Mutating a nanobody against DsbH

The target is DsbH, a bacterial disulfide bond reductase. The site of interest combines a helical stretch with neighbouring loops, presenting both aromatic and charged side chains. The binder is a 126-residue nanobody. All structures and binding effects described here are computed, and however plausible, none has been measured.

Target sequence: MKTIISAIMMVMFSMGMNAQNRLENAKKEAMENKELILLSFSGSDWCIPCIKLHKNIIETEDFSKLRSDKIIVYINADFPRNKKNQLSSDIKKENASLADQYNPKGLFPYTLLLDSDGKVVKKWEGLPSENALAFSKEIRDLQQQQTR

Starting nanobody: DVQLVESGGGLVQAGGSLRVSCAASGRTFSDDAMGWFRQAPGKEREFVAAIFWTGGSTYYADSVKGRFTISRDSAKNTVYLQMNSLKPEDTAVYYCAALLYPFRAWLRRPGMYDYWGQGTQVTVSS

Co-folded model of the target and the binder:
Amino acid sequence: MKTIISAIMMVMFSMGMNAQNRLENAKKEAMENKELILLSFSGSDWCIPCIKLHKNIIETEDFSKLRSDKIIVYINADFPRNKKNQLSSDIKKENASLADQYNPKGLFPYTLLLDSDGKVVKKWEGLPSENALAFSKEIRDLQQQQTR
Amino acid sequence: DVQLVESGGGLVQAGGSLRVSCAASGRTFSDDAMGWFRQAPGKEREFVAAIFWTGGSTYYADSVKGRFTISRDSAKNTVYLQMNSLKPEDTAVYYCAALLYPFRAWLRRPGMYDYWGQGTQVTVSS
Repeated sequence: MKTIISAIMMVMFSMGMNAQNRLENAKKEAMENKELILLSFSGSDWCIPCIKLHKNIIETEDFSKLRSDKIIVYINADFPRNKKNQLSSDIKKENASLADQYNPKGLFPYTLLLDSDGKVVKKWEGLPSENALAFSKEIRDLQQQQTR
Repeated sequence: DVQLVESGGGLVQAGGSLRVSCAASGRTFSDDAMGWFRQAPGKEREFVAAIFWTGGSTYYADSVKGRFTISRDSAKNTVYLQMNSLKPEDTAVYYCAALLYPFRAWLRRPGMYDYWGQGTQVTVSS
């Protein structure tokens, strides 16, 4: 079976490529733990509303509890532009690939909530209107509705 | 440091052809897109063409599609723009640029490119 041989070869290669595939790792964790995936597209050193989103939501205790309570897996697809902040080649390539798939309009900030299959459950274009508490509560409610 | 150096500009009669080149140094391009932009006097810099370094996918402005061809030579770390059927309105400074995040939505947006060459003048006389 070509699929079995390909899977074995991919496992051998993916010891060096697992860092390139944060979404596939997130899908596995989300399936195992009945989580959702929060995929964020940000420009950490140039996008003012992205910086506000991080300070006002991502860096809060309310949001941190979503991760520690296993409600979401968080992926930050960051696109820094300052030379001193450049990401590794593998992460840059993965972030660009994620954006081609999920952010074809190139919006920043752009935040997506995905199910364990990578299907979009909810999206926020720009800075969310919710504060950290309301944002986090909505995600908890959606996680309960989406998982069994 | 990354440097992009354009060459091959000059004066050419309408209907003629010209090839401009962009030699890159200071990094090995593998995940990047390379673009050509142009700026005529009194106008904003506009997208001309782009190529993904890996895979070789190409993109063109409508105004040049069918007349211009972008290509790359990995061994020379060089990108080319072959310009055929040149018109006076093609007169501009042509800039080479590198996009480190080859995100398709950014290819046509000059503000998203990370490195720029100094430009080469192309003048098309009638």

Numbering runs sequentially along each chain and follows no antibody scheme. In the starting model, CDR3 supplies most of the interface. Its Y101, F103 and W106 lie against a surface that includes target W46, F79 and F108, while its R104 and D114 form salt bridges with target D100 and R81, respectively. CDR1 sits beside the helical residues S89, K92 and K93 of the target. All mutations are in the binder, and each variant is built on the best design so far and compared with it.

The first variant combines L100G, G111D and M112K in CDR3. L100 only grazes target Q86 and K92, G111 grazes target R81, and M112 makes a backbone hydrogen bond to that arginine. The variant's predicted engagement with the target intensifies greatly, and it becomes the best design so far. G100 now makes a backbone hydrogen bond to target K92, and D111 makes one to target R81. K112 keeps the existing backbone bond, although its positive charge lies near that of R81. Removing the leucine may let the main chain approach the target, but the gain cannot be assigned to any one mutation.

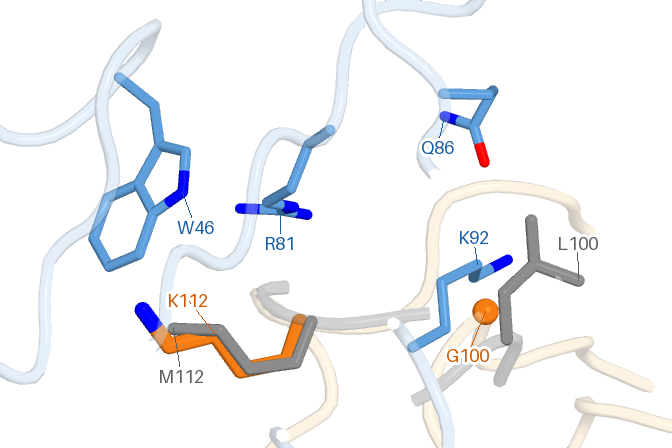
M112K and L100G near target W46, R81, Q86 and K92, with old side chains in gray, new ones in orange and target residues in blue. These views use one predicted model apiece and draw its polar contacts as dashes; the text goes by what most predictions agree on, which may be fewer bonds.

Next come Y101R, P102I and Y115K, all in CDR3. Y101 rests against target F79 and K92 and hydrogen-bonds to the backbone of target P80, while P102 lies on target A96 and Y115 on target K83. This form of the binder is predicted to grip far less tightly and is dropped. It has no reliable placement on the target. Adding positive charges beside target lysines is a plausible cause, though the mutations are not separated.

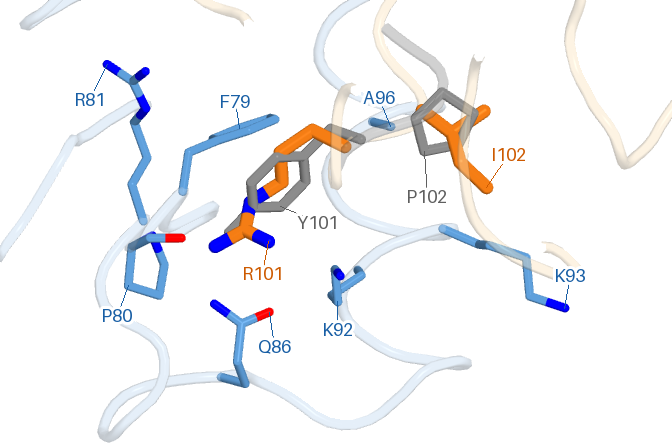
P102I and Y101R overlaid on the earlier design's pose, near target F79, P80, K92 and A96.

Y101M changes only the tyrosine that contacts target F79, P80 and K92. When it is introduced, the modelled complex is much weaker, so Y101 stays. Methionine still reaches F79 and K92 but cannot supply the hydrogen bond to P80. Binder G100 also loses its bond to target K92, and binder P102 its packing against target A96. The tyrosine seems to position this part of the loop in a way that a flexible hydrophobic chain does not.

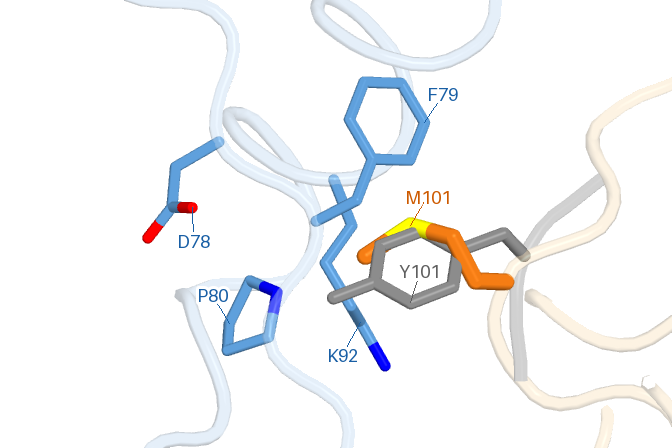
Y101M with target D78, F79, P80 and K92.

In CDR1, R27F replaces an arginine that sits close to the like charge of target K92. With R27F, predicted binding comes out weaker than for the best design so far, and the mutation is not kept. The phenylalanine finds no lasting contact with the target. Removing an apparent repulsion might have been expected to help, and the contacts do not explain the loss.

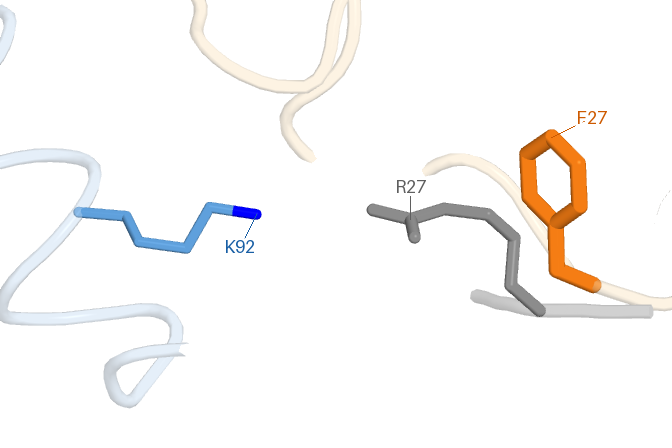
R27F with target K92.

Y101E, R104D and D111L are made together in CDR3. Y101 lies against target F79 and K92, R104 holds target D100 through a salt bridge, packing and a backbone hydrogen bond, and D111 has its backbone bond to target R81. This binder is a far weaker predicted hit and is set aside. No dependable binding position emerges. R104D would face target D100 with another negative charge, and Y101E removes a ring already seen to matter, so either could contribute.

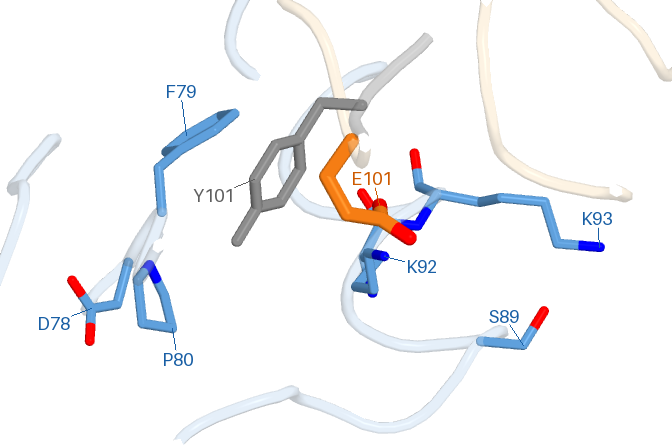
Y101E overlaid on the earlier design's pose, near target F79, P80 and K92.

K112N replaces the CDR3 lysine that makes a backbone bond to target R81 while bringing a like charge close to it. The variant's engagement with the target likely fades sharply, and K112 is retained. Asparagine preserves that backbone bond, but neighbouring binder D111 loses its own bond to R81. The side chain at 112 may therefore influence how this stretch of main chain lies, outweighing any relief from removing the charge.

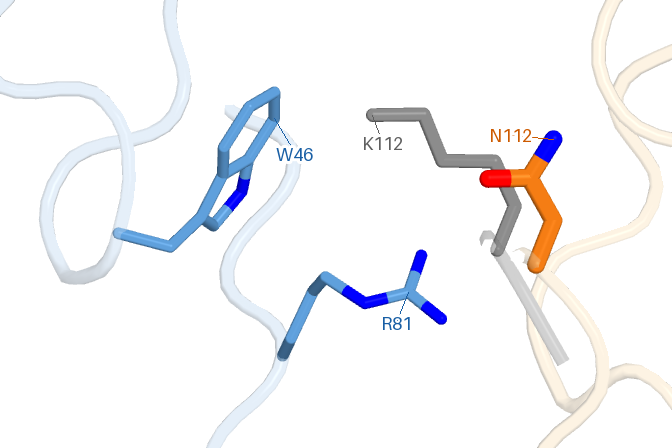
K112N with target W46 and R81.

The next variant carries D31G in CDR1 with P102G and F103S in CDR3. D31 touches and hydrogen-bonds to target S89, P102 rests on target A96, and F103 sits among target F79, A99, D100, G106 and F108. This form is expected to hold the target far less tightly and is discarded. The modelled binder moves elsewhere, with S103 against target E61 and bonded to its backbone, G102 skimming target I58, E59 and S64, and G31 left without a stable partner. The changes together probably remove too much of what holds the original arrangement.

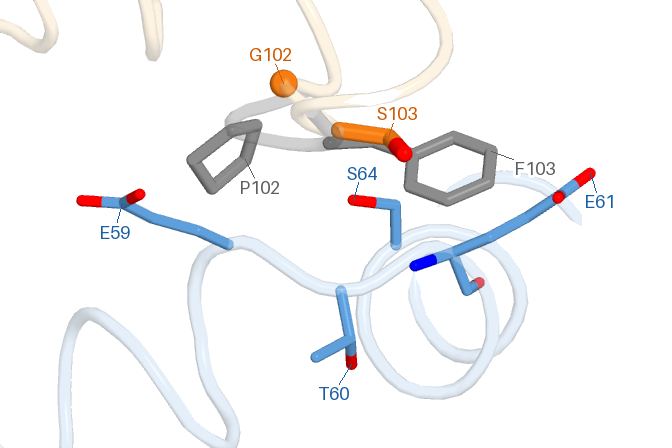
F103S and P102G with the old and new binders superimposed, near target E59, T60, E61 and S64.

P102G, A105R and K112G follow, all in CDR3. P102 contacts target A96, A105 lightly brushes target D100, P104, K105 and G106, and K112 has its backbone bond to target R81. When these are introduced, the computed complex is much weaker, and none is kept. The binder cannot be placed with confidence. The glycines may loosen the loop, and the arginine would add bulk and positive charge near target K105.

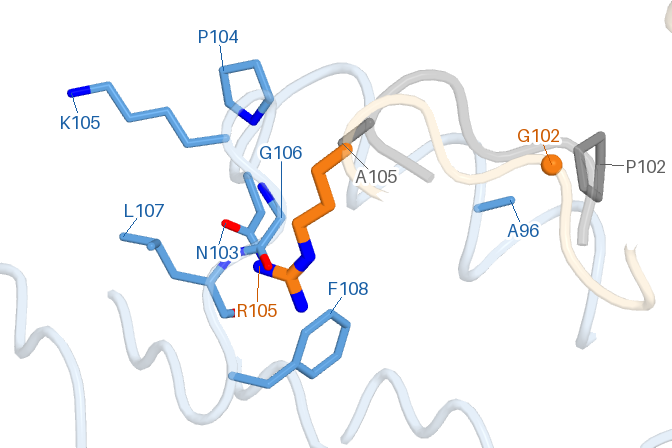
A105R and P102G overlaid on the earlier design's pose, near target A96, P104, K105 and G106.

D31V changes just the CDR1 aspartate that lies against target S89 and hydrogen-bonds to it. With D31V, predicted binding comes out far weaker, so D31 stays. The model settles on no clear pose. A valine side chain cannot form hydrogen bonds, and it lacks the negative charge that probably suits the surroundings of target K92 and K93.

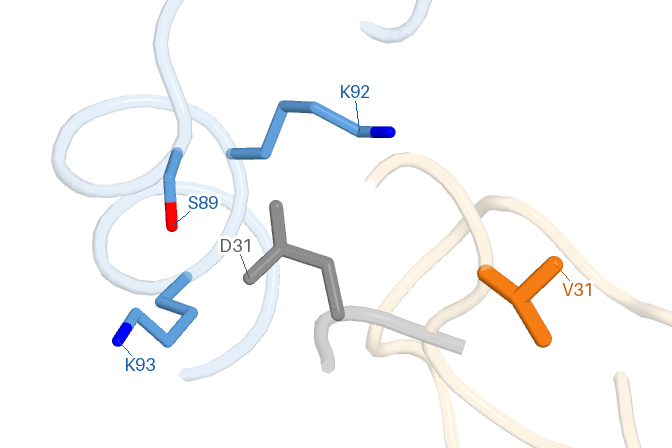
D31V overlaid on the earlier design's pose, near target S89, K92 and K93.

F103L replaces the CDR3 ring lodged among target F79, A99, D100, G106 and F108. The binder with F103L is a much weaker predicted hit than the best design so far and is not carried forward. Its position on the target is uncertain. Leucine is also hydrophobic, which suggests that this spot needs the size and flat face of an aromatic ring.

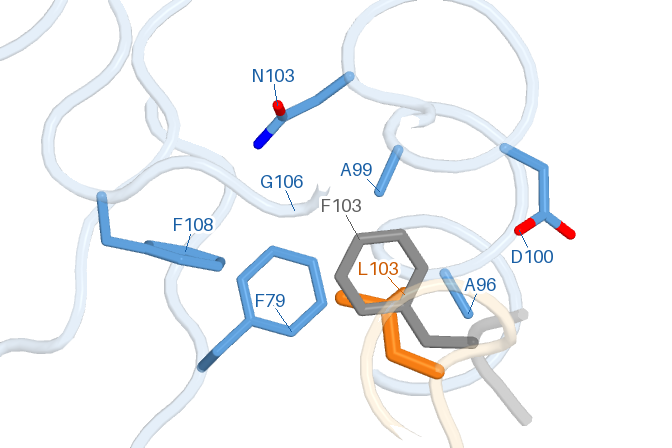
F103L with target F79, A99, D100, G106 and F108.

K112E reverses the charge of the lysine whose backbone bonds to target R81. This variant's predicted engagement falls steeply, and the lysine remains. A glutamate might seem a natural partner for the arginine, but no trustworthy pose results, so contacts offer no explanation. Together with K112N, this suggests that the lysine does something useful, perhaps for the shape of the loop, despite the nearby like charge.

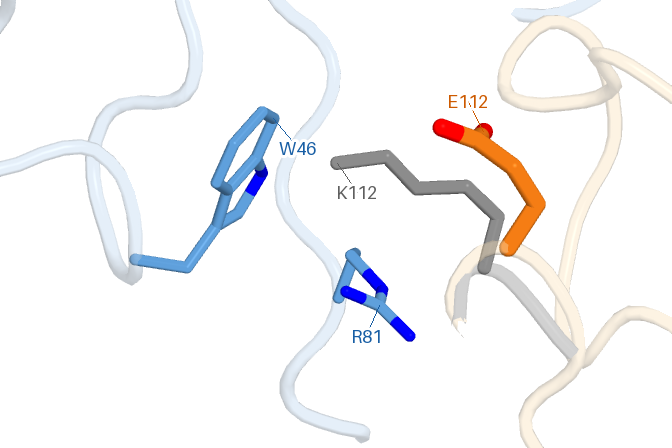
K112E overlaid on the earlier design's pose, near target W46 and R81.

P102E replaces the CDR3 proline that rests on target A96. The P102E form is predicted to grip the target more tightly and becomes the best design so far. The glutamate only skims target A96 and D100, so its direct contacts do not account for the gain. A long polar side chain may suit this lightly engaged position, or the loop may sit better without the constraint of proline. In this design, binder D31 also has a salt bridge to target K93.

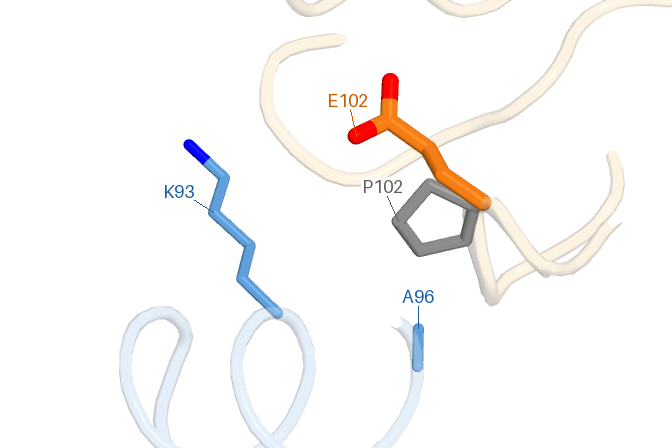
P102E with target K93 and A96.

E102G removes the side chain of that glutamate, which lies in light contact with target A96 and D100. When it is introduced, the modelled complex is weaker, and E102 is kept. Glycine makes similarly faint contacts, while the salt bridge from binder D31 to target K93 disappears. Extra flexibility between binder Y101 and F103 could make those rings harder to hold in place.

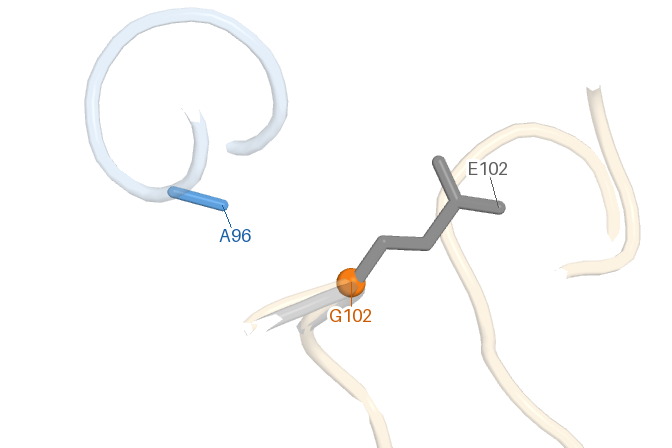
E102G with target A96.

G100K, E102K and D114Y are then combined in CDR3. G100 has a backbone bond to target K92, E102 brushes target A96 and D100, and D114 forms a salt bridge with target R81. With these mutations, computed binding comes out far weaker, and the variant is dropped. It yields no convincing placement. Losing the salt bridge and crowding a lysine against target K92 are both plausible causes.

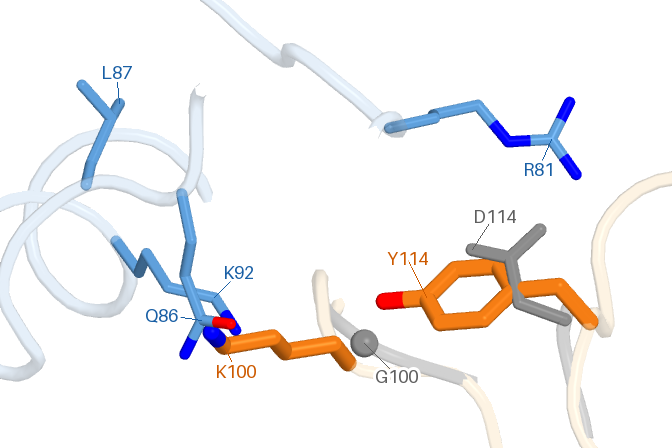
G100K and D114Y overlaid on the earlier design's pose, near target R81, Q86, L87 and K92.

E102K alone reverses the charge of the residue skirting target A96 and D100. This binder is a comparable predicted hit to the best design so far, which keeps E102. Lysine touches the same residues just as lightly, and binder D31 again loses its salt bridge to target K93. That loss alone is therefore unlikely to explain the glycine result, and position 102 seems to accept a long polar side chain of either charge. The large drop in the preceding variant now points toward G100K, D114Y or the combination.

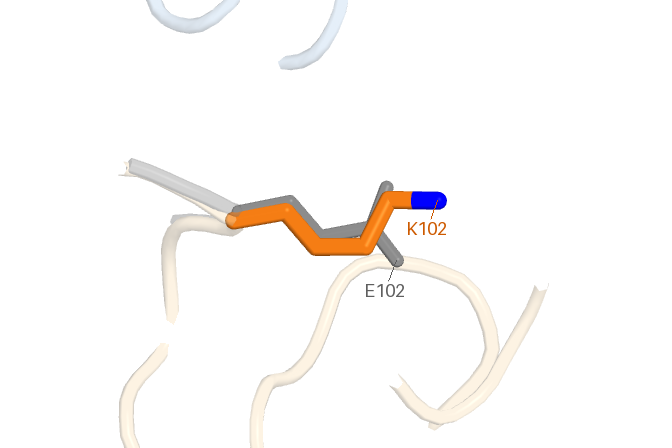
E102K, with no target residue near enough to be drawn.

F103Y, D111E and K112R make conservative changes in CDR3. F103 lies against target A99, D100, G106 and F108, while D111 and K112 make backbone bonds to target R81. The variant's engagement likely remains about steady, and the best design so far is unchanged. Y103 keeps the packing and adds hydrogen bonds to target N103 and to the backbone of target N103 and G106. E111 and R112 preserve the bonds to R81, and R112 also leans on target W46. The added contacts bring no clear net gain, perhaps because polar groups must give up water to form them.

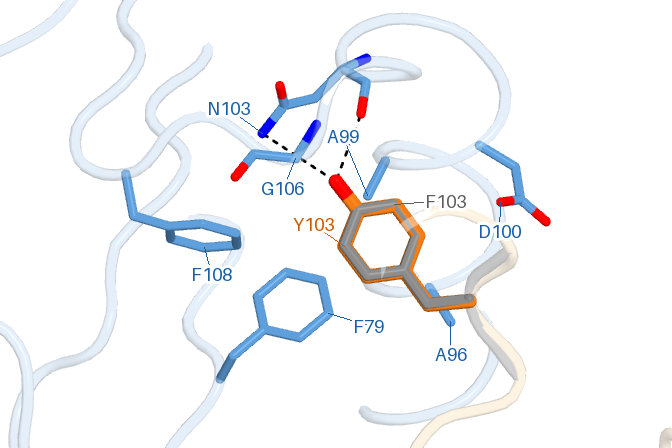
F103Y with target A99, D100, N103, G106 and F108.

D31E in CDR1 is combined with F103W and Y113P in CDR3. D31 hydrogen-bonds to target S89 and pairs with target K93, F103 occupies its patch by target A99 and F108, and Y113 grazes target R81. This form is predicted to grip far less tightly and is set aside. The binder adopts a different pose, with E31 against target Y74 and neither W103 nor P113 in consistent contact. Tryptophan may be too large, proline may distort the segment facing R81, or glutamate may overreach S89, and this variant cannot distinguish among them.

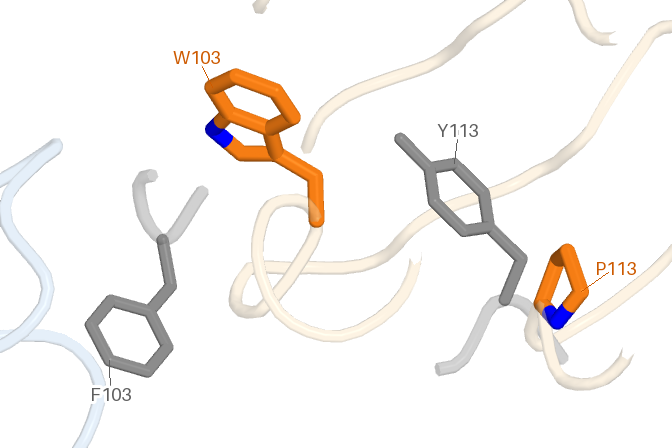
F103W and Y113P with the old and new binders superimposed and no target residues drawn.

S30R in CDR1 comes with F103Y and Y115F in CDR3. S30 makes a backbone bond to target K93, F103 contacts target A99, D100, G106 and F108, and Y115 rests on target K83. When these are introduced, the predicted complex is about as tight as before, and they are not adopted. Y103 again hydrogen-bonds to target N103 and G106, but R30 brings a like charge near target K93 and F115 has no persistent contact. Gains and losses may cancel, or each change may be nearly neutral.

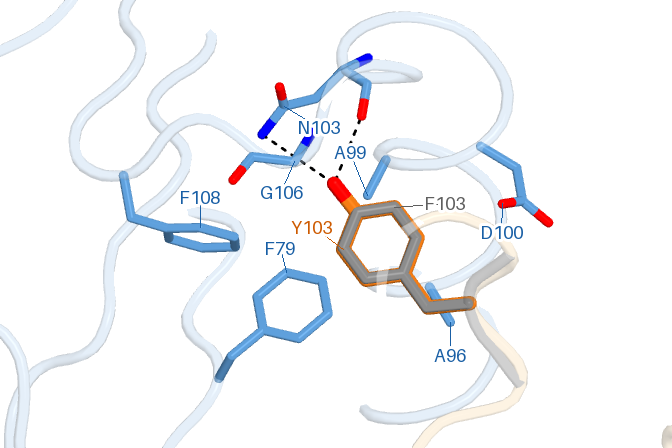
F103Y with target F79, A99, D100, N103, G106 and F108.

The best design overall carries L100G, P102E, G111D and M112K. It is predicted to bind far better than the starting nanobody, and its interface is modelled with confidence.

Final sequence: DVQLVESGGGLVQAGGSLRVSCAASGRTFSDDAMGWFRQAPGKEREFVAAIFWTGGSTYYADSVKGRFTISRDSAKNTVYLQMNSLKPEDTAVYYCAALGYEFRAWLRRPDKYDYWGQGTQVTVSS

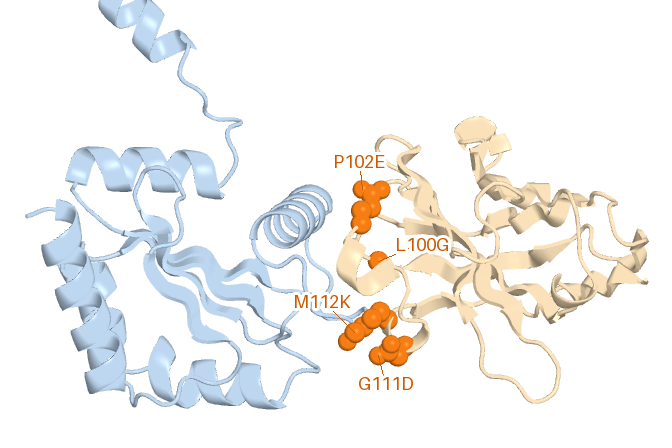
The whole final complex, with the target in pale blue, the binder in pale orange and side chains that differ from the start as orange spheres.

Against this site, the predictions favor a CDR3 with an aromatic core. Binder Y101 combines packing on target F79 and K92 with a hydrogen bond to the backbone of target P80, and methionine is a poor substitute. Position 103 favors phenylalanine against target A99, D100, G106 and F108, with tyrosine tolerated in the combinations tried and leucine strongly disfavored. Binder W106 covers target W46, F79 and F108, although no variant tests it.

Around that core, the predictions favor keeping binder D31 beside target S89 and K93, R104 paired with target D100, and D114 paired with target R81, though R104 and D114 are changed only alongside other residues. Backbone hydrogen bonds from binder G100 to target K92, and from D111 and K112 to target R81, also belong to the preferred arrangement. Position 112 appears to suit a long, positively charged side chain, and position 102 a long polar one of either charge. The models argue against removing the rings at 101 or 103, and against valine at 31, glycine at 102, or asparagine or glutamate at 112. They also caution against removing a charge merely because a like charge is near, since the single mutations that do so at binder R27 and K112 all weaken predicted binding.